Side-chain variants of a nanobody against an acyl carrier protein

The starting design was a 116-residue nanobody that sat against the helices and adjoining loop of an acyl carrier protein from Micrococcales. All structures and effects described here were computed, and none was measured experimentally.

Target sequence: MIDDATLRTILSTHLPEADAAERALADPEASLFELGLDSIATFALLDDLAAAGVQAEFTELIARPTVSFLREASQR

Starting design, numbered sequentially rather than by an antibody scheme: QLQLVESGGGLVQAGGSLRLSCTASGSTDFMGWFRQGPGKEREFVAVIILPDGSTYYVDSVKGRFTISRDNAKNTLYLQMNSLKSEDTAVYYCAALGLEDPSPMYWGKGTRVTVSS

Predicted structure:
């Protein structure tokens, strides 16, 4: 299971605003697209998640683009 | 606000073909198709990533469905061949806009019914 420190680092790398990772973690149902994620950043985010041991597909993330989904995916 | 308008749904016999269209009122980051069958959750079907043209499909439609896009018309297509009764659903166009941030935009859907 991914810890919040690792998830924060990955999110802050791919979201444009300085506080976006903290906002995503504080509201795990908020849309990452509403926080500035786009398709290119999503693939880069998924690559970083895979390196941290979290397997998720682009198609799953666009269906549910939330920290809640990423935490669930980390437990699979 | 990006608007998405689908067309091309209808009644078709198993083994037949349909072509769905979706016209976007503006530029998009990606466009795709989702579907919702009777009593089911909405599921991913296919997506095209606008910057590089990459396409992805759910396994159950690979080899039968082809997603494509006419960039000049901002129009997305889904060519559906070898249709099965399991493909019966309302098909929704979806897109991410270019604004930062962008919500996911959804069309109103077009119904596809595949009769056996």
């Amino acid at each position: 299971m991914i810890d919040d420190a690792t998830l924060r680092t990955i999110l802050s790398t791919h979201l444009p605003e300085a506080d976006a990772a903290e906002r995503a973690l504080a509201d795990p149902e908020a849309s990452l697209f509403e926080l500035g994620l786009d398709s290119i950043a999503t693939f880069a985010l998924l690559d970083d998640l895979a390196a941290a041991g979290v397997q998720a597909e682009f198609t799953e993330l666009i269906a549910r683009p939330t920290v809640s989904f990423l935490r669930e995916a980390s437990q699979r | 606000q990006l608007q998405l308008v689908e067309s091309g749904g209808g009644l078709v016999q198993a083994g037949g073909s349909l072509r769905l269209s979706c016209t976007a009122s503006g530029s998009t980051d990606f466009m795709g198709w989702f579907r919702q069958g009777p009593g089911k959750e909405r599921e991913f079907v296919a997506v095209i990533i606008l910057p590089d043209g990459s396409t992805y499909y759910v396994d159950s439609v690979k080899g039968r469905f082809t997603i494509s896009r006419d960039n000049a018309k901002n129009t997305l297509y889904l060519q559906m061949n070898s249709l099965k009764s399991e493909d019966t659903a309302v098909y929704y166009c979806a897109a991410l806009g270019l604004e930062d941030p962008s919500p996911m935009y959804w069309g109103k859907g077009t119904r596809v019914t595949v009769s056996s």

The binder's Phe30, Phe34, Phe44, Val47, Ile49, Tyr56, Leu96 and Met104 covered a largely hydrophobic surface built around the target's Phe33, Phe43, Phe58 and Ile62. Binder Asp29 hydrogen-bonded to target Ser39, close to the like charge of target Asp38, while binder Pro101 and Pro103 rested on target Glu34. Each round altered the incumbent, the best binder so far.

The first swap, F30P, replaced a ring that lay against the target's Phe33, Phe58 and Ile62. The variant was predicted to bind far more loosely and had no reliable pose. Proline probably left a cavity and may also have strained the backbone.

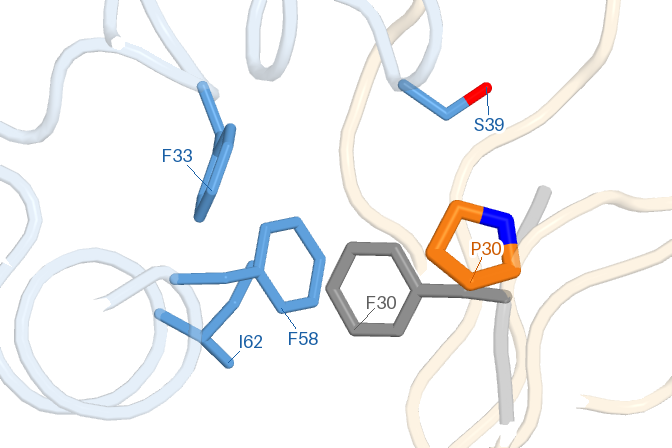
F30P is shown with target Phe33, Ser39, Phe58 and Ile62, with the old side chain gray, the new one orange and target residues blue. Each close-up shows one of several predicted models, with close polar atoms joined by dashes; the text goes by what most predictions agree on, which may be fewer bonds.

F30W put a larger ring among the same three target residues. This binder roughly matched the incumbent in predicted binding and was not kept. Tryptophan retained target Phe33 and Ile62 but lost Phe58, its broader surface perhaps compensating.

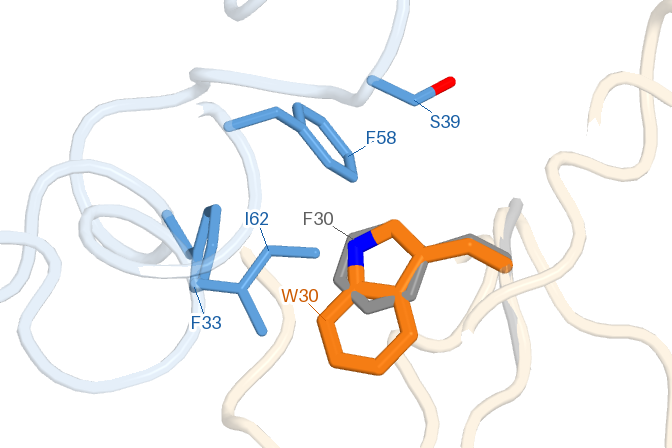
F30W is shown with target Phe33, Ser39, Phe58 and Ile62.

P101H and P103Y replaced both prolines resting on target Glu34. The resulting binder was expected to stick far worse, and its position was uncertain. Bulky rings may have disturbed the loop, although neither swap could be blamed individually.

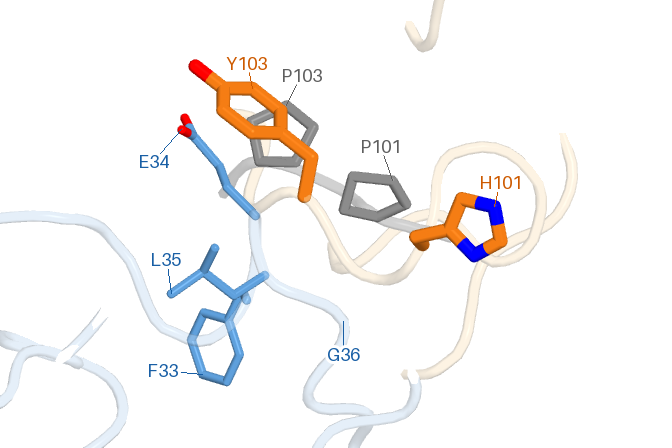
P101H and P103Y are shown with target Phe33, Glu34, Leu35 and Gly36.

V47L lengthened a side chain touching target Phe58. It was a predicted downgrade, with no dependable placement on the target. The space there may have suited the more compact valine.

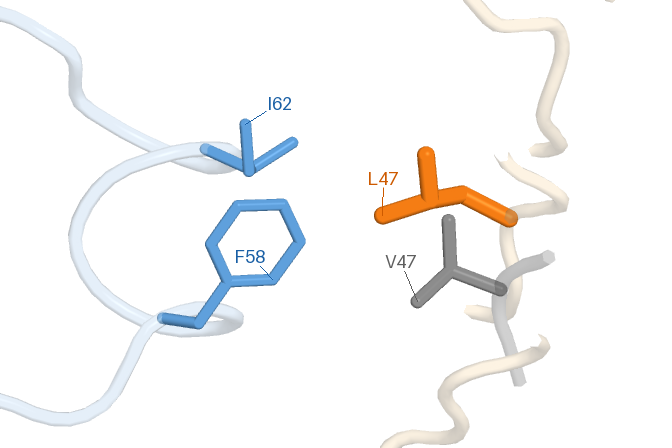
V47L is shown with target Phe58 and Ile62.

The next round paired F30L, at the ring contacting target Phe33, Phe58 and Ile62, with L96I, at a leucine contacting target Phe33 and Asp38. Modelled binding was looser. Leu30 only grazed target Ser39 and Ile62, and Ile96 kept just target Phe33. Binder Tyr56 gained target Phe58, while binder Asp29 lost its packing against target Ser39. Poorer filling of the hydrophobic surface was a plausible cause, but the swaps were not separated.

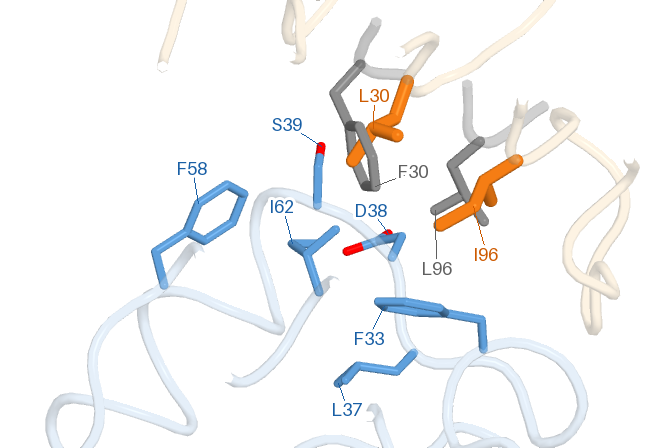
F30L and L96I are shown with target Phe33, Asp38, Ser39, Phe58 and Ile62.

L96S exchanged the leucine lying on target Phe33 and Asp38 for a small polar residue. This binder was predicted to underperform the incumbent by a wide margin and could not be placed reliably. Serine presumably offered too little nonpolar surface to cover the target's ring.

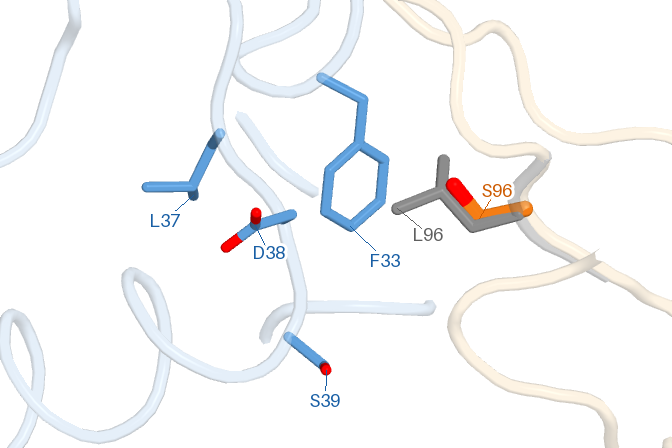
L96S, laid onto the earlier design's pose, is shown with target Phe33, Leu37, Asp38 and Ser39.

D29N neutralized the aspartate that bonded to target Ser39 near Asp38, and came with V47L beside target Phe58. The binder bearing both was computed to stick far worse, without a trustworthy pose. Because V47L alone had cost less, the aspartate's hydrogen bonds may have outweighed any charge repulsion.

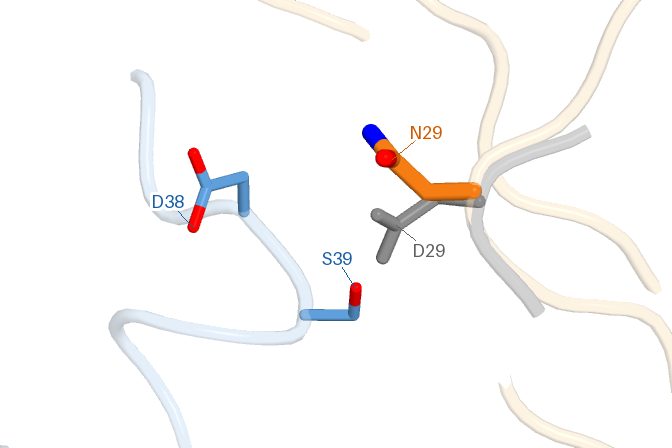
D29N is shown with target Asp38 and Ser39.

P51G and S102A altered two peripheral residues, the proline brushing target Ser39 and Ile40 and the serine brushing target Phe33 and Glu34. The pair was about neutral for predicted binding, and the incumbent stayed. Gly51 made no lasting contact, Ala102 kept the serine's light contacts, and binder Tyr56 gained target Phe58. The swaps may have mattered little or offset each other.

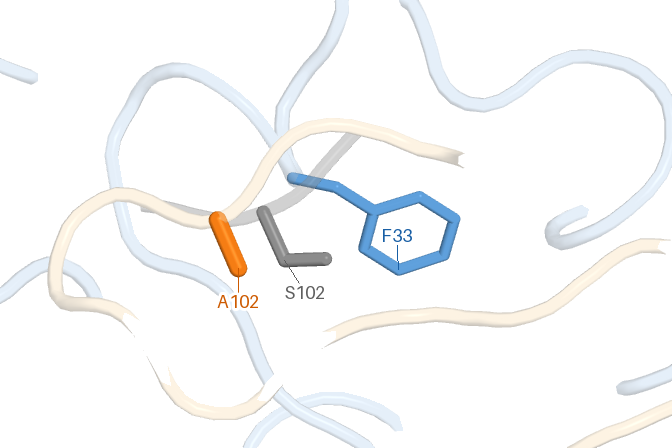
S102A is shown with target Phe33.

F30V put a short, branched side chain where the ring had met target Phe33, Phe58 and Ile62. Predicted binding was far looser, and no convincing pose emerged. Valine probably could not span those residues.

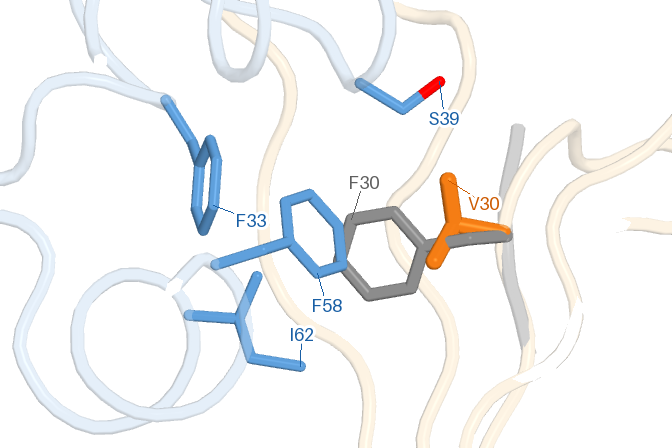
F30V, laid onto the earlier design's pose, is shown with target Phe33, Ser39, Phe58 and Ile62.

The same F30V swap was then combined with P103H, at a proline resting on target Glu34. This binder underperformed the incumbent in the prediction and also lacked a reliable pose. The setback was smaller than with F30V alone, but no contacts were available to explain why.

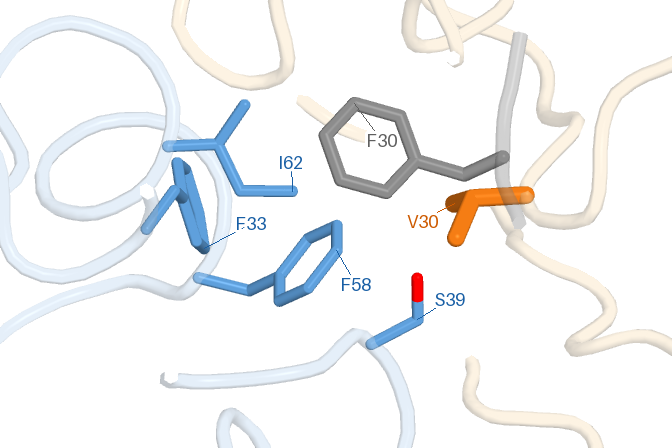
F30V is shown with target Phe33, Ser39, Phe58 and Ile62.

P51G was next made alone, removing the proline that brushed target Ser39 and Ile40. The binder bearing it was predicted to stick better and became the incumbent. Gly51 had no persistent target contact, so contacts did not explain the gain, though a freer backbone may have helped. By comparison, S102A seemed to have cancelled this benefit in the earlier pairing.

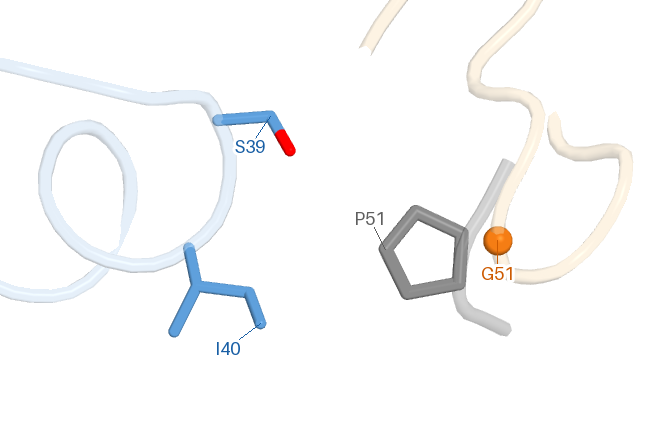
P51G is shown with target Ser39 and Ile40.

F30I replaced a ring that, in the new incumbent, touched target Phe33 and Ile62. It was a large downgrade to computed binding. Ile30 lost both partners and lay against target Ser39 instead, suggesting that hydrophobicity was insufficient without an aromatic ring's reach and flat face.

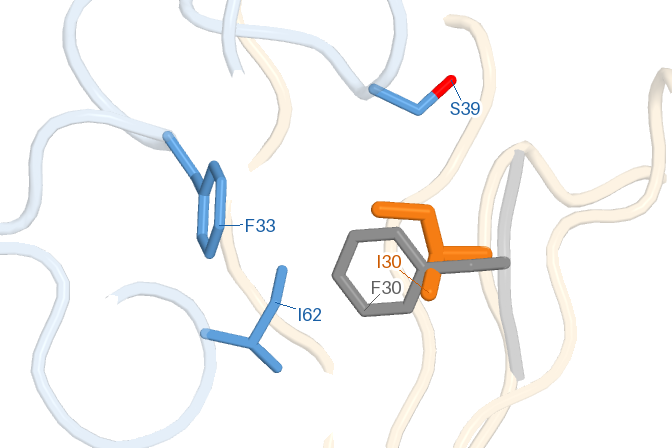
F30I is shown with target Phe33, Ser39 and Ile62.

I49L and S102R changed an isoleucine against target Ser39 and Phe58 and the serine skimming target Phe33 and Glu34. The variant was predicted to bind more loosely. Leu49 kept both contacts and added target Phe43, and Arg102 formed a salt bridge with target Asp38. However, binder Pro103 lost target Glu34 and binder Met104 lost target Phe33. Those losses may have outweighed the gains, though neither swap was tested alone.

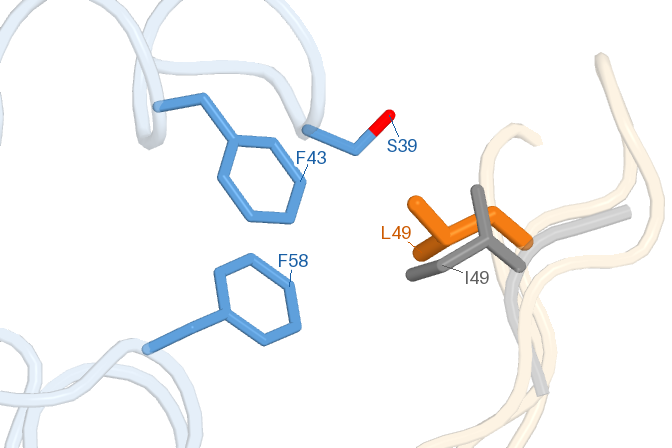
I49L is shown with target Ser39, Phe43 and Phe58.

P101G and S102A trimmed a proline resting on target Glu34 and the serine skimming target Phe33 and Glu34. This binder was predicted to outbind the incumbent, and both swaps were carried forward with P51G. Both new residues lightly touched target Phe33 and Glu34, Gly101 also grazed target Gly36, and binder Phe30 regained target Phe58. A more pliable loop may have let that ring seat better, but the credit belonged to the pair.

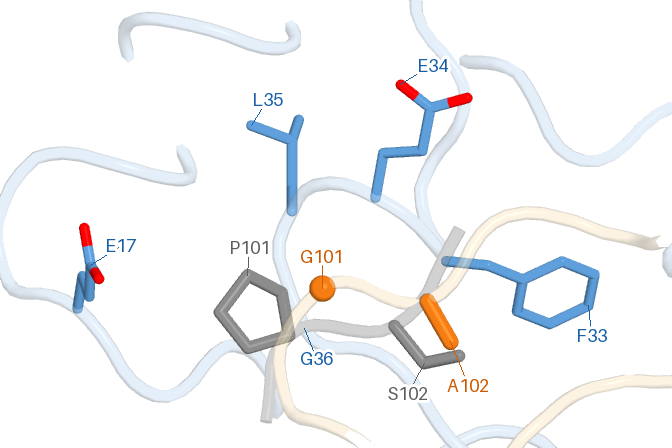
P101G and S102A are shown with target Glu17, Phe33, Glu34, Leu35 and Gly36.

I49G removed the side chain lying against target Ser39 and Phe58. The binder was expected to stick far worse and had no dependable pose. Glycine probably left a gap beside the target's ring.

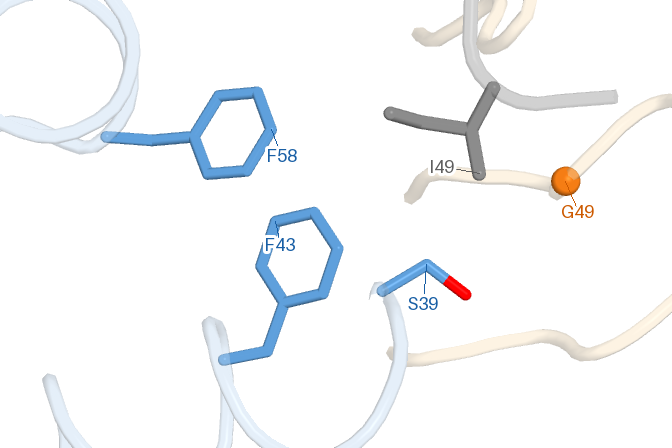
I49G is shown with target Ser39, Phe43 and Phe58.

L50I changed the branching of a residue with no sustained target contact. It was a predicted upgrade and joined the incumbent. Ile50 made no sustained contact either, so the interface offered no explanation, although an effect on the binder's own packing was possible.

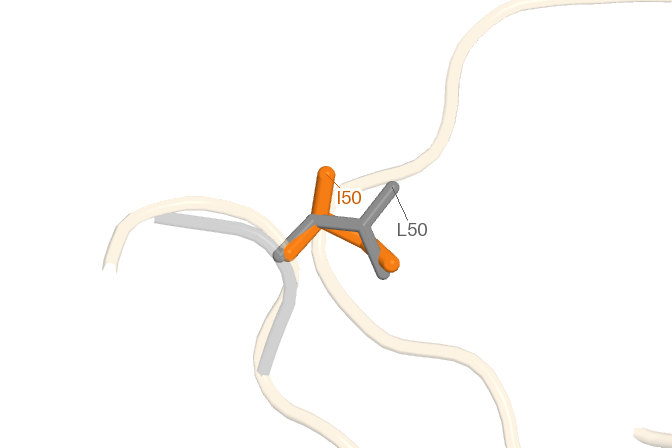
L50I is shown with no target residue close enough to be drawn.

P103E put an acidic side chain in place of the proline on target Glu34. Modelled binding was far looser, and the swap was dropped. Glu103 held no stable contact with the target, perhaps because like charges repelled or the loop lost the shape that proline imposed.

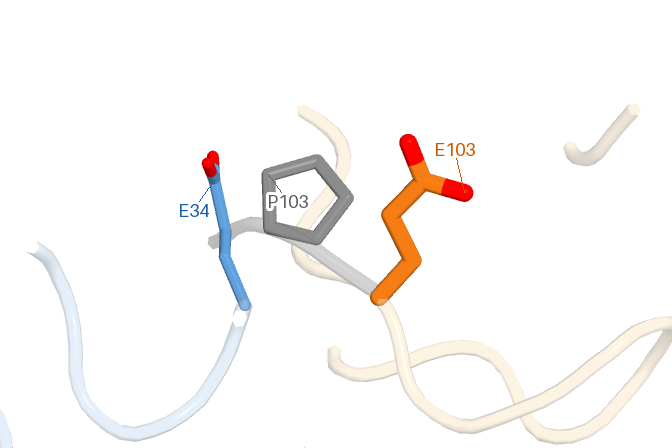
P103E is shown with target Glu34.

The best design overall carried L50I, P51G, P101G and S102A. It ranked far above the starting design in predicted binding, and its interface was modelled with confidence.

Final design: QLQLVESGGGLVQAGGSLRLSCTASGSTDFMGWFRQGPGKEREFVAVIIIGDGSTYYVDSVKGRFTISRDNAKNTLYLQMNSLKSEDTAVYYCAALGLEDGAPMYWGKGTRVTVSS

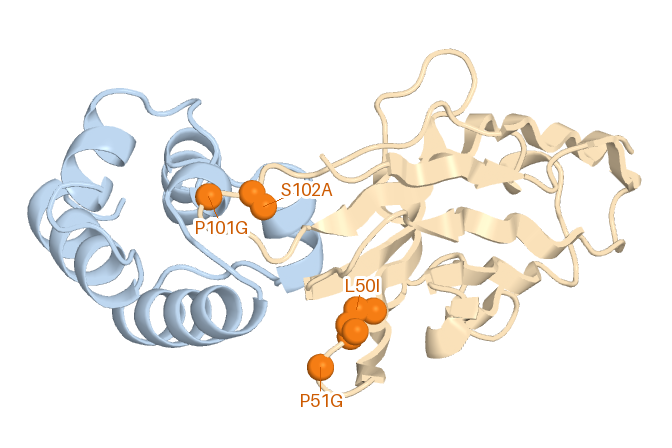
The final complex is shown with the target pale blue, the binder pale orange and the side chains that differ from the start as orange spheres.

Against this target, the predictions favored close hydrophobic cover of its Phe33, Phe58 and Ile62. On the binder, that meant an aromatic ring at position 30, either phenylalanine or tryptophan, together with compact valine at 47, isoleucine at 49 and leucine at 96. Binder Phe34, Phe44, Tyr56 and Met104 completed the surface but were never varied. At the polar edge, the predictions favored binder Pro103 against target Glu34 and, less certainly, binder Asp29 bonded to target Ser39.

The predicted gains lay around this core, with isoleucine at binder position 50, glycine at 51, and glycine and alanine together at 101 and 102. The predictions disfavored proline or aliphatic residues at 30, a longer side chain at 47, very small ones at 49 or 96, an acid at 103, and new contacts gained at the expense of existing packing.